Nanobody substitutions against a bacterial ABM domain-containing protein

This site on a bacterial ABM domain-containing protein poses a problem of mixed chemistry. Across its helices, strands and loops, nonpolar side chains lie among charged and hydrogen-bonding groups, and a binder that displaces water from them must offer suitable partners in return. All structures and binding outcomes here are computed predictions, not measurements.

Target sequence: MIKVIARSVIKENHLTDALSLYKLLVAETVKEQGCISYELFQELDDPNNLTLVEEWDDMDALKRHTQTSHFVTLVEKLAAYEKELPVLIYKKLF

Starting nanobody: EVQLVESGGGVVQPGGSLRLSCAASGFTFSPRGMYWYRQAAGIERELIASINWDGSTYYVKSVKGRFTISRDNSENTMYLQMNSLRAEDTGLYYCAKANLRLTVEGLLSPDLIDYWGQGTLVTVSS

The two are predicted to dock like this:
């Protein structure tokens, strides 16, 4: 089981547009084989700080996810609205 | 649809310089991290340099101080200026793109790289 933390900082005045794209991304991603969970969180003190918290069966599932049309298309559209941080990938210990 | 095309390879004497280019198309270039890998004969590709969207850079120890990665977002092009070239720098040089923004740890293995160029050959020999 692979845990993924993907943070993004939304550019000023783009939050509504970014959230609309993230809603579509989450809706399609949860249908993927090997997706255990895929949820978007907003920092309480900074509404433009968004975090995807993801769980995947294995690295192969994550690799397939990054090549899906919904990921490629929606992430490309999101590029106009956000600054992405490096993705953190974890194995579960307990 | 995504294309990465390397150029600028050639034959050079030890101590010489080359500048590699990677022309990118089929994606929005400016917010992406871009990477240079090299492959010596018959061996796995290794990361040599990366540049993030914010201009921050990483170099492996063997090239740090000799190679400079840069990017021109208006031309959708990444560059690798290679100075003080050595025989061990001989190899096939690839530009690379991942659909995820990867940490250096993630880049040390090519498993999450989604797109590769065809490579450009650099030969350092006397």
């Amino acid at each position: 089981m692979i845990k993924v933390i993907a943070r993004s900082v939304i550019k000023e005045n783009h939050l509504t547009d970014a959230l609309s794209l993230y809603k579509l991304l989450v809706a399609e991603t949860v249908k993927e084989q090997g997706c255990i969970s895929y949820e978007l969180f907003q920092e309480l003190d900074d509404p433009n700080n968004l975090t995807l918290v993801e769980e995947w069966d294995d690295m192969d599932a994550l690799k397939r996810h990054t090549q899906t049309s919904h990921f490629v298309t929606l992430v490309e559209k999101l590029a106009a609205y956000e600054k992405e941080l490096p993705v953190l990938i974890y194995k579960k210990l307990f | 649809e995504v294309q990465l095309v390397e150029s600028g390879g050639g034959v050079v004497q030890p101590g010489g310089s080359l500048r590699l280019s990677c022309a990118a198309s089929g994606f929005t270039f400016s917010p992406r991290g871009m990477y240079w890998y090299r492959q010596a004969a018959g061996i796995e590709r290794e990361l040599i340099a990366s540049i993030n969207w914010d201009g921050s850079t990483y170099y492996v120890k063997s090239v740090k101080g000799r190679f400079t990665i840069s990017r021109d977002n208006s031309e959708n092009t990444m560059y690798l200026q290679m100075n003080s070239l050595r025989a061990e720098d001989t190899g096939l040089y690839y530009c690379a793109k991942a659909n995820l923004r990867l940490t250096v740890e993630g880049l040390l293995s090519p498993d999450l790289i989604d797109y590769w160029g065809q490579g450009t050959l650099v030969t350092v020999s006397s």

Numbering runs sequentially along each chain and follows no antibody scheme. Each variant alters the binder and is compared with the baseline, the best design so far.

1. In the binder's CDR3 loop, Leu100 rests against target Leu62, Thr66, Phe71 and Val87. Does Leu100Gly raise binding? It doesn't; predicted binding falls, and the baseline stays. The variant cannot be placed reliably on the target. Glycine probably leaves this largely nonpolar patch uncovered and loosens the loop.

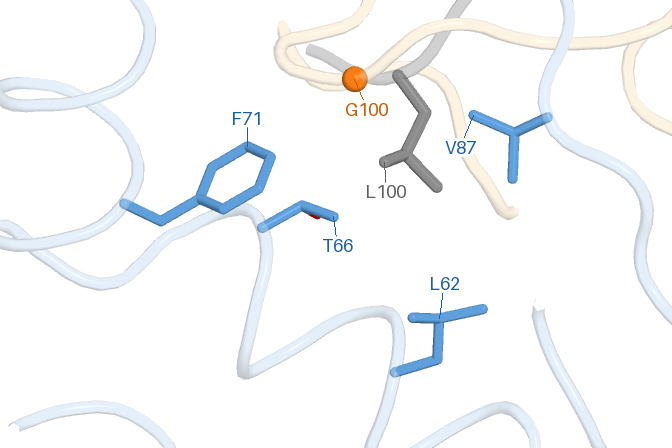
Leu100Gly, with the old residue gray, the new one orange, and target Leu62, Thr66, Phe71 and Val87 blue. In every panel, a dashed line is a polar contact in that particular model; the text follows the consensus of the predictions, so the two can differ.

2. Binder Trp53, in CDR2, lies against target Lys83, while Arg101, in CDR3, touches target Glu84 and Leu85 and hydrogen-bonds to Val87, backbone to backbone. Is Trp53Arg+Arg101Asn a gain, a loss or neutral? It is a predicted gain and becomes the baseline. Arg53 only grazes target Ala79 and Glu84. Asn101 keeps the Val87 bond, meets target Pro86 and hydrogen-bonds to the backbone of Glu84 and Leu85. A short amide may suit this exposed backbone, but neither substitution can be credited alone.

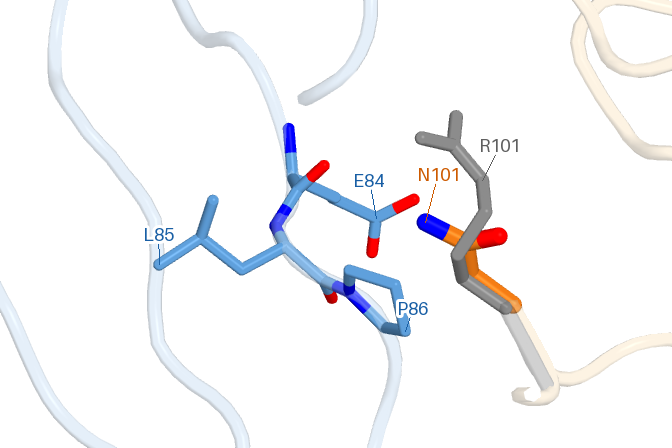
Arg101Asn beside target Glu84, Leu85 and Pro86.

3. In CDR3, the backbone of Asp111 hydrogen-bonds to target Lys63. Does Asp111Glu strengthen, weaken or preserve binding? It preserves it, by this prediction, and is not kept. Glu111 merely brushes target Met59 and Lys63, and nearby binder Ile113 and Asp114 lose hydrogen bonds to target Lys63 and Gln67, respectively. Those bonds seem dispensable here.

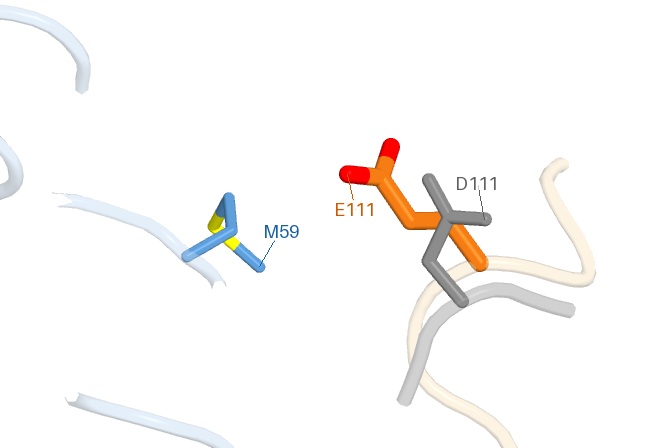
Asp111Glu beside target Met59.

4. In CDR3, Asn99 touches target Thr66 and hydrogen-bonds to its backbone, while Leu100 now contacts target Thr66 and Phe71. How does Asn99Leu+Leu100Trp affect the bound state? The modelled complex is greatly destabilised, with no dependable arrangement, and the pair is dropped. Leucine cannot supply the amide's hydrogen bond and tryptophan may be too bulky; either could be responsible.

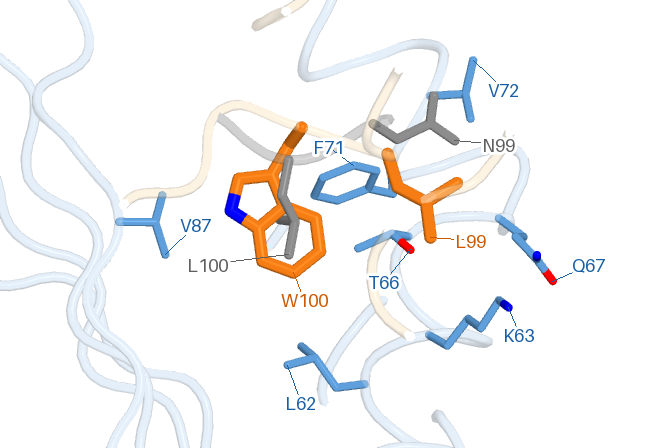
Asn99Leu+Leu100Trp among target residues including Leu62, Thr66, Phe71 and Val87.

5. Binder Asn101 bonds to the target backbone at Glu84, Leu85 and Val87. Might Asn101Met bind more poorly? No; predicted binding is similar, and the baseline stays. Met101 lies along target Glu84, Leu85 and Pro86 and keeps the backbone bond to Val87. Packing may make up for the lost side-chain hydrogen bonds.

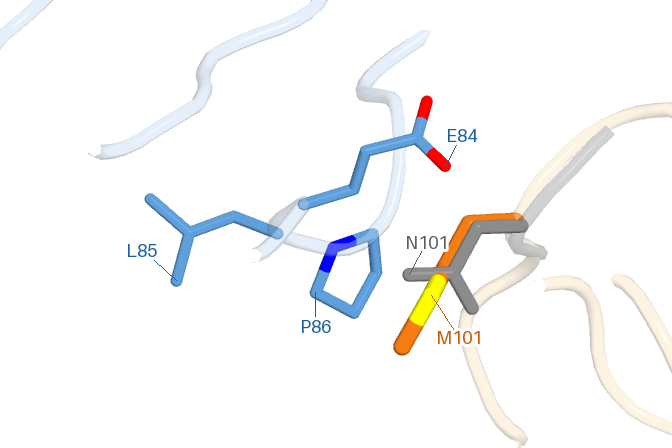
Asn101Met beside target Glu84, Leu85 and Pro86.

6. Binder Leu100 sits against target Thr66 and Phe71. If Leu100Asp were built, would it beat the baseline? Probably not; it is predicted to fall far short and is set aside. No trustworthy pose emerges, but burying a carboxylate against a phenyl ring would likely cost hydration with little in return.

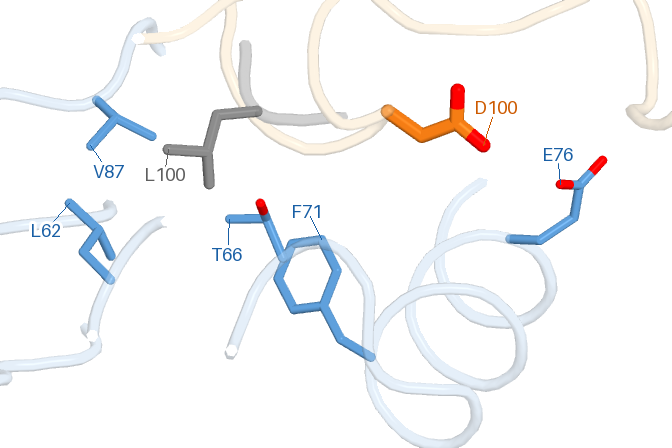
Leu100Asp laid onto the earlier design's pose, near target Leu62, Thr66, Phe71 and Val87.

7. In CDR3, Leu100 contacts target Thr66 and Phe71, and Leu112 contacts target Met59. Does Leu100Val+Leu112Phe raise binding? It doesn't; it lowers predicted binding sharply, so both leucines stay. The new contacts are uncertain. Both replacements are nonpolar, which suggests that shape matters: valine may be too short, phenylalanine too large, or both.

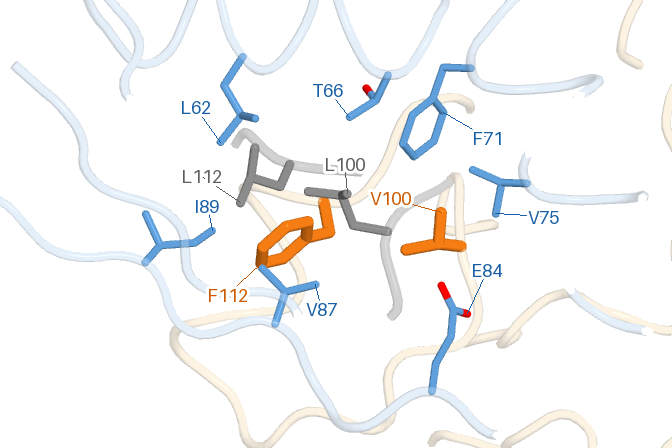
Leu100Val+Leu112Phe laid onto the earlier design's pose, near target Leu62, Phe71, Val87 and Ile89.

8. Binder Asn99 hydrogen-bonds to the backbone of target Thr66. Does Asn99Asp count as a gain, a loss or neutral? It is a large predicted loss, without a reliable pose, and is discarded. Aspartate has nearly the same shape but is charged and cannot donate a hydrogen bond, so the position probably needs a neutral donor.

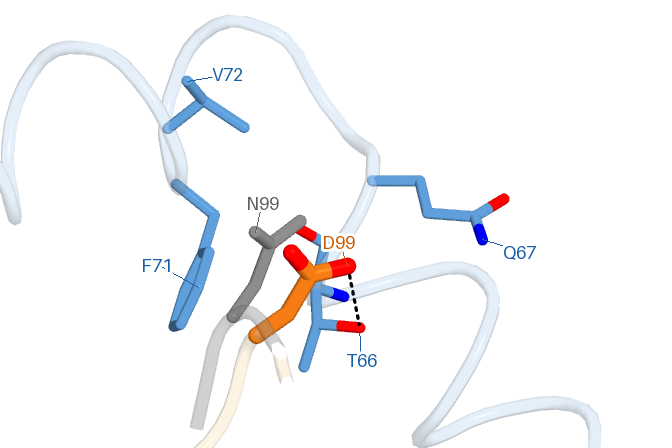
Asn99Asp beside target Thr66, Gln67, Phe71 and Val72.

9. In CDR1, Pro31 touches target Ala79. Is Pro31Tyr likely to strengthen, weaken or preserve binding? It strengthens it, by the computed estimate, and joins the baseline. Tyr31 covers both target Ala79 and Ala80, and binder Thr28 regains the hydrogen bonding to target Glu76 that it lost in variant 2. The small alanines plausibly leave room for a ring against the helix.

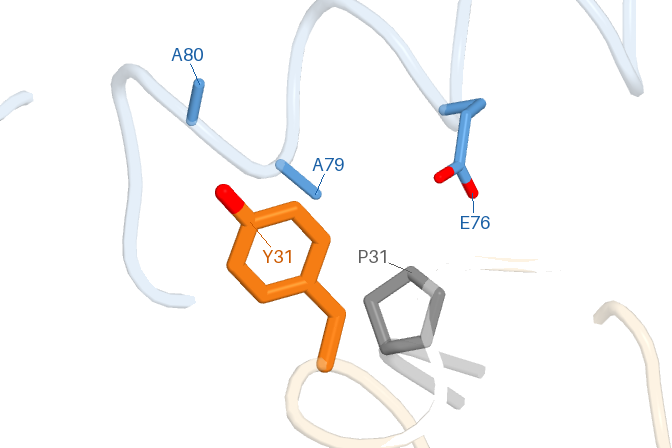
Pro31Tyr beside target Glu76, Ala79 and Ala80.

10. Binder Asn101 bonds to the target backbone and, like its CDR3 neighbour Thr103, touches target Pro86. What does Asn101Arg+Thr103Leu do to the bound state? It is predicted to destabilise it, so the baseline holds. Arg101 trades the backbone bonds for a hydrogen bond to target Ser8 and a salt bridge with Glu82, while Leu103 only skims target Pro86, Val87 and Leu88. Losing the backbone pairing may outweigh the new bonds, though this variant cannot separate the substitutions.

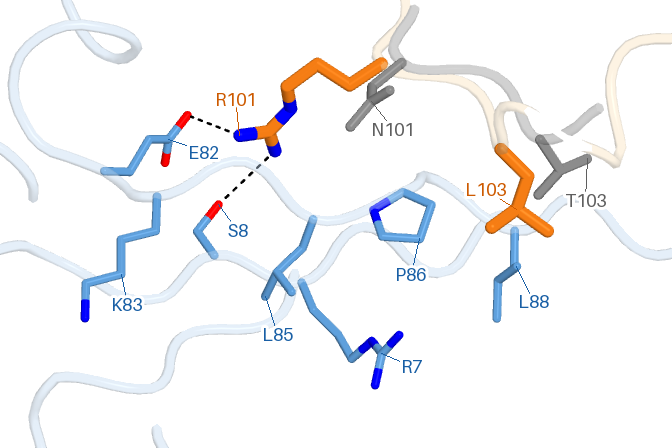
Asn101Arg+Thr103Leu near target Ser8, Glu82, Leu85, Pro86 and Leu88.

11. In CDR3, Leu102 makes only glancing contact with target Pro86. Might Leu102Asn bind more poorly? Yes, poorer binding is expected, and leucine stays. Asn102 remains at the fringe of target Glu84, Leu85 and Pro86. Contacts shift elsewhere: binder Tyr31 leaves target Ala80, and binder Arg32 loses a salt bridge with target Glu84. Leucine may therefore help indirectly, by positioning the loops.

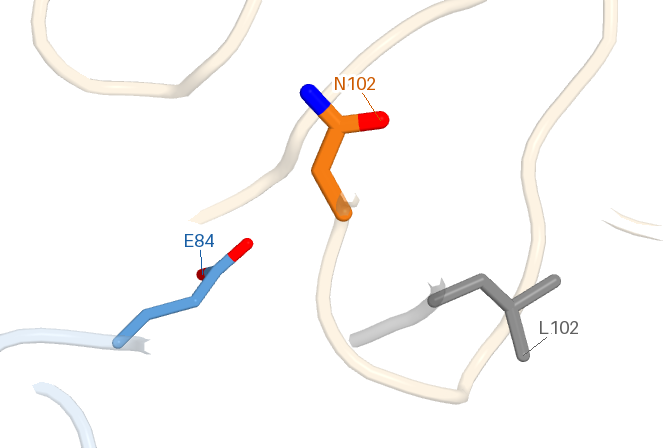
Leu102Asn near target Glu84, with the old binder laid onto the new pose.

12. The amide of binder Asn101 bonds to the backbone of target Glu84 and Leu85. Would Asn101Ile, once built, outdo the baseline? Probably not; they are predicted to be even, and asparagine stays. Like methionine, Ile101 rests on target Glu84, Leu85 and Pro86 and retains the Val87 backbone bond, which may matter more than side-chain polarity.

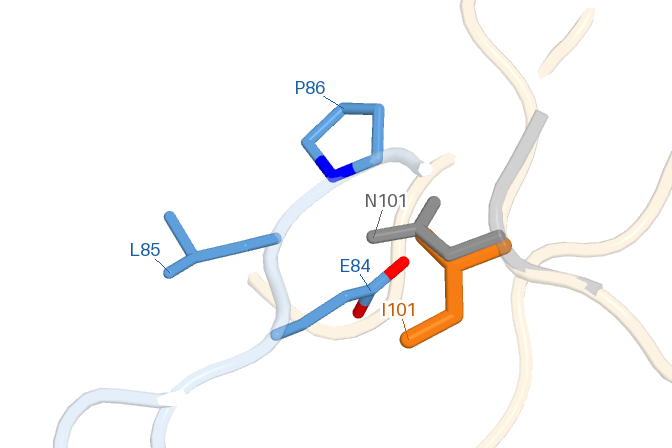
Asn101Ile beside target Glu84, Leu85 and Pro86.

13. Binder Thr103 leans on target Pro86. Does Thr103Met raise binding? It doesn't; modelled binding drops, and the substitution is left out. Met103 still reaches Pro86, but binder Asn101 no longer does, so the longer side chain may nudge its neighbour aside.

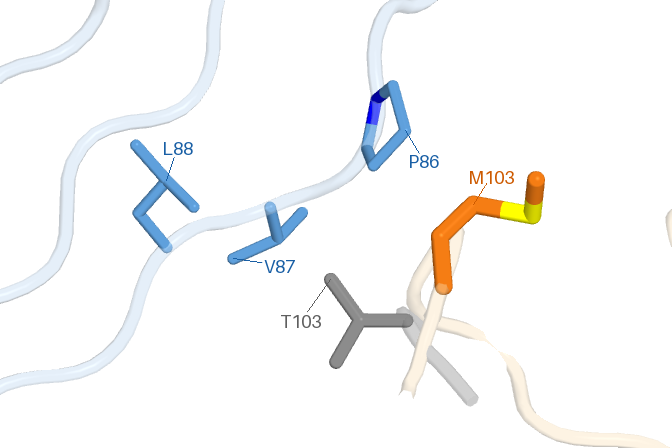
Thr103Met beside target Pro86, Val87 and Leu88.

14. Binder Thr103 shares target Pro86 with binder Asn101. Is Thr103Leu alone a gain, a loss or neutral? It is a predicted loss, and threonine remains. Leu103 touches Pro86 while Asn101 again loses that contact, suggesting crowding. This substitution could thus account for at least part of the loss in variant 10.

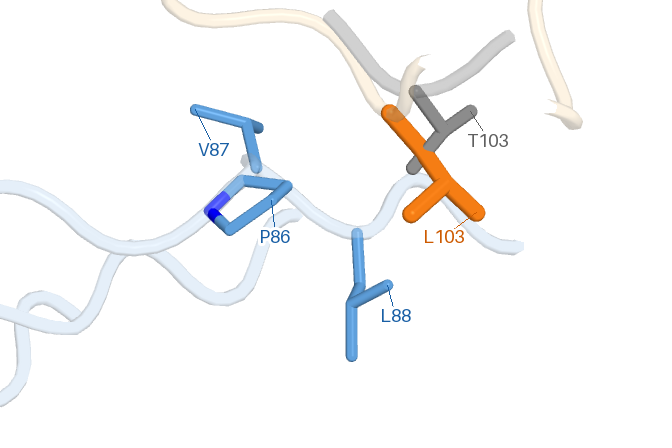
Thr103Leu beside target Pro86, Val87 and Leu88.

15. In CDR3, Asp114 forms a salt bridge with target Lys63 and hydrogen-bonds to Thr66 and Gln67. Does Asp114Asn strengthen, weaken or preserve binding? It strengthens it, by this prediction, and is carried forward. Asn114 keeps only the Thr66 bond, while binder Leu112 gains contact with target Leu62. The contacts do not readily explain the gain, though a neutral amide may be cheaper to remove from water.

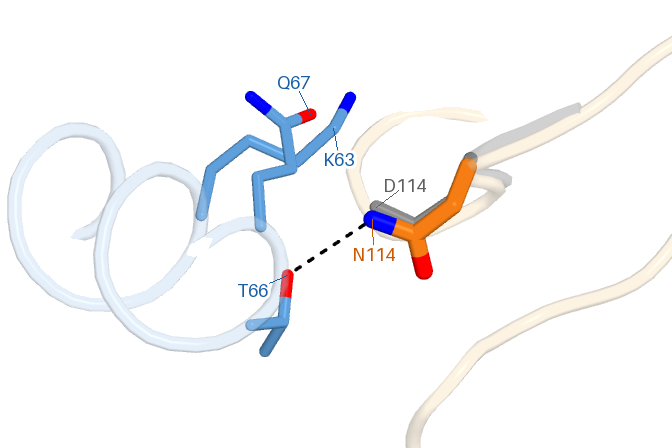
Asp114Asn beside target Lys63, Thr66 and Gln67.

16. Binder Tyr31 covers target Ala79 and Ala80, and the backbone of binder Asp111 bonds to target Lys63. How does Tyr31His+Asp111Arg affect the bound state? Its predicted stability is essentially unaltered, and the baseline stays. His31 touches target Ala79 and hydrogen-bonds to Glu76; Arg111 keeps the backbone bond and reaches target Met59. Both substitutions may be tolerated, or their effects may cancel.

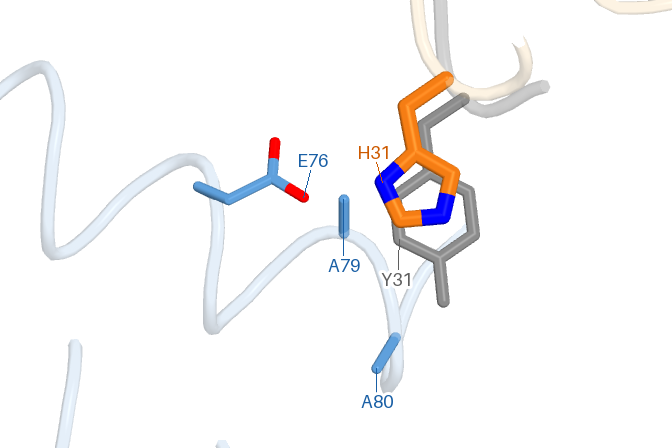
Tyr31His beside target Glu76, Ala79 and Ala80.

17. Binder Asn114 hydrogen-bonds to target Thr66. Might Asn114Gln bind more poorly? Yes, far poorer binding is expected, and asparagine stays. Gln114 keeps the Thr66 bond, but binder Ile113 loses its backbone bond to target Lys63. Variant 3 tolerates that loss, so the contacts leave the large drop unexplained; the extra length may strain the loop.

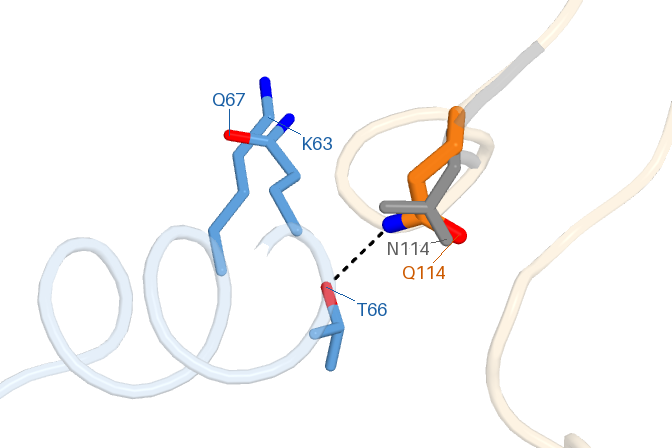
Asn114Gln beside target Lys63, Thr66 and Gln67.

The best design overall is variant 15, which carries Pro31Tyr+Trp53Arg+Arg101Asn+Asp114Asn. It has a confidently modelled interface and is predicted to bind far better than the start.

Its sequence: EVQLVESGGGVVQPGGSLRLSCAASGFTFSYRGMYWYRQAAGIERELIASINRDGSTYYVKSVKGRFTISRDNSENTMYLQMNSLRAEDTGLYYCAKANLNLTVEGLLSPDLINYWGQGTLVTVSS

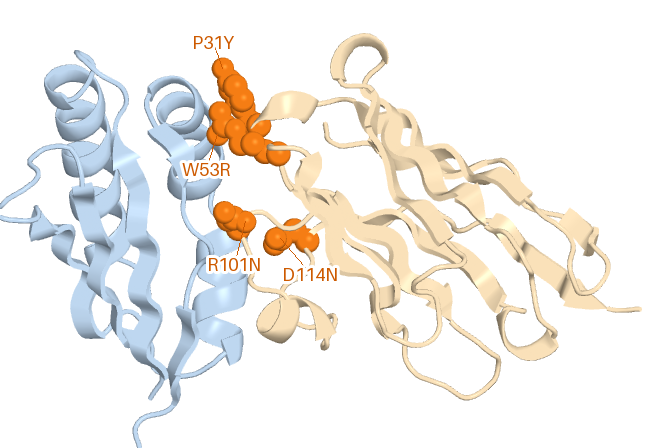
The whole final complex, with the target pale blue, the binder pale orange and side chains that differ from the start as orange spheres.

The predictions favor an interface carried mainly by CDR3. Binder position 100 wants leucine against target Leu62, Thr66, Phe71 and Val87, with asparagines at binder 99 and 114 hydrogen-bonding to Thr66. Binder 101 accepts asparagine, methionine or isoleucine, each pairing its backbone with target Val87, and the preferred neighbours are Leu102 and the small Thr103. In CDR1, Tyr31 suits target Ala79 and Ala80 better than proline does, while back in CDR3 position 111 appears tolerant.

The predictions argue against glycine or aspartate at binder 100, aspartate at 99, asparagine at 102, larger nonpolar side chains at 103 and glutamine at 114. They favor close fit and backbone hydrogen bonds more consistently than salt bridges.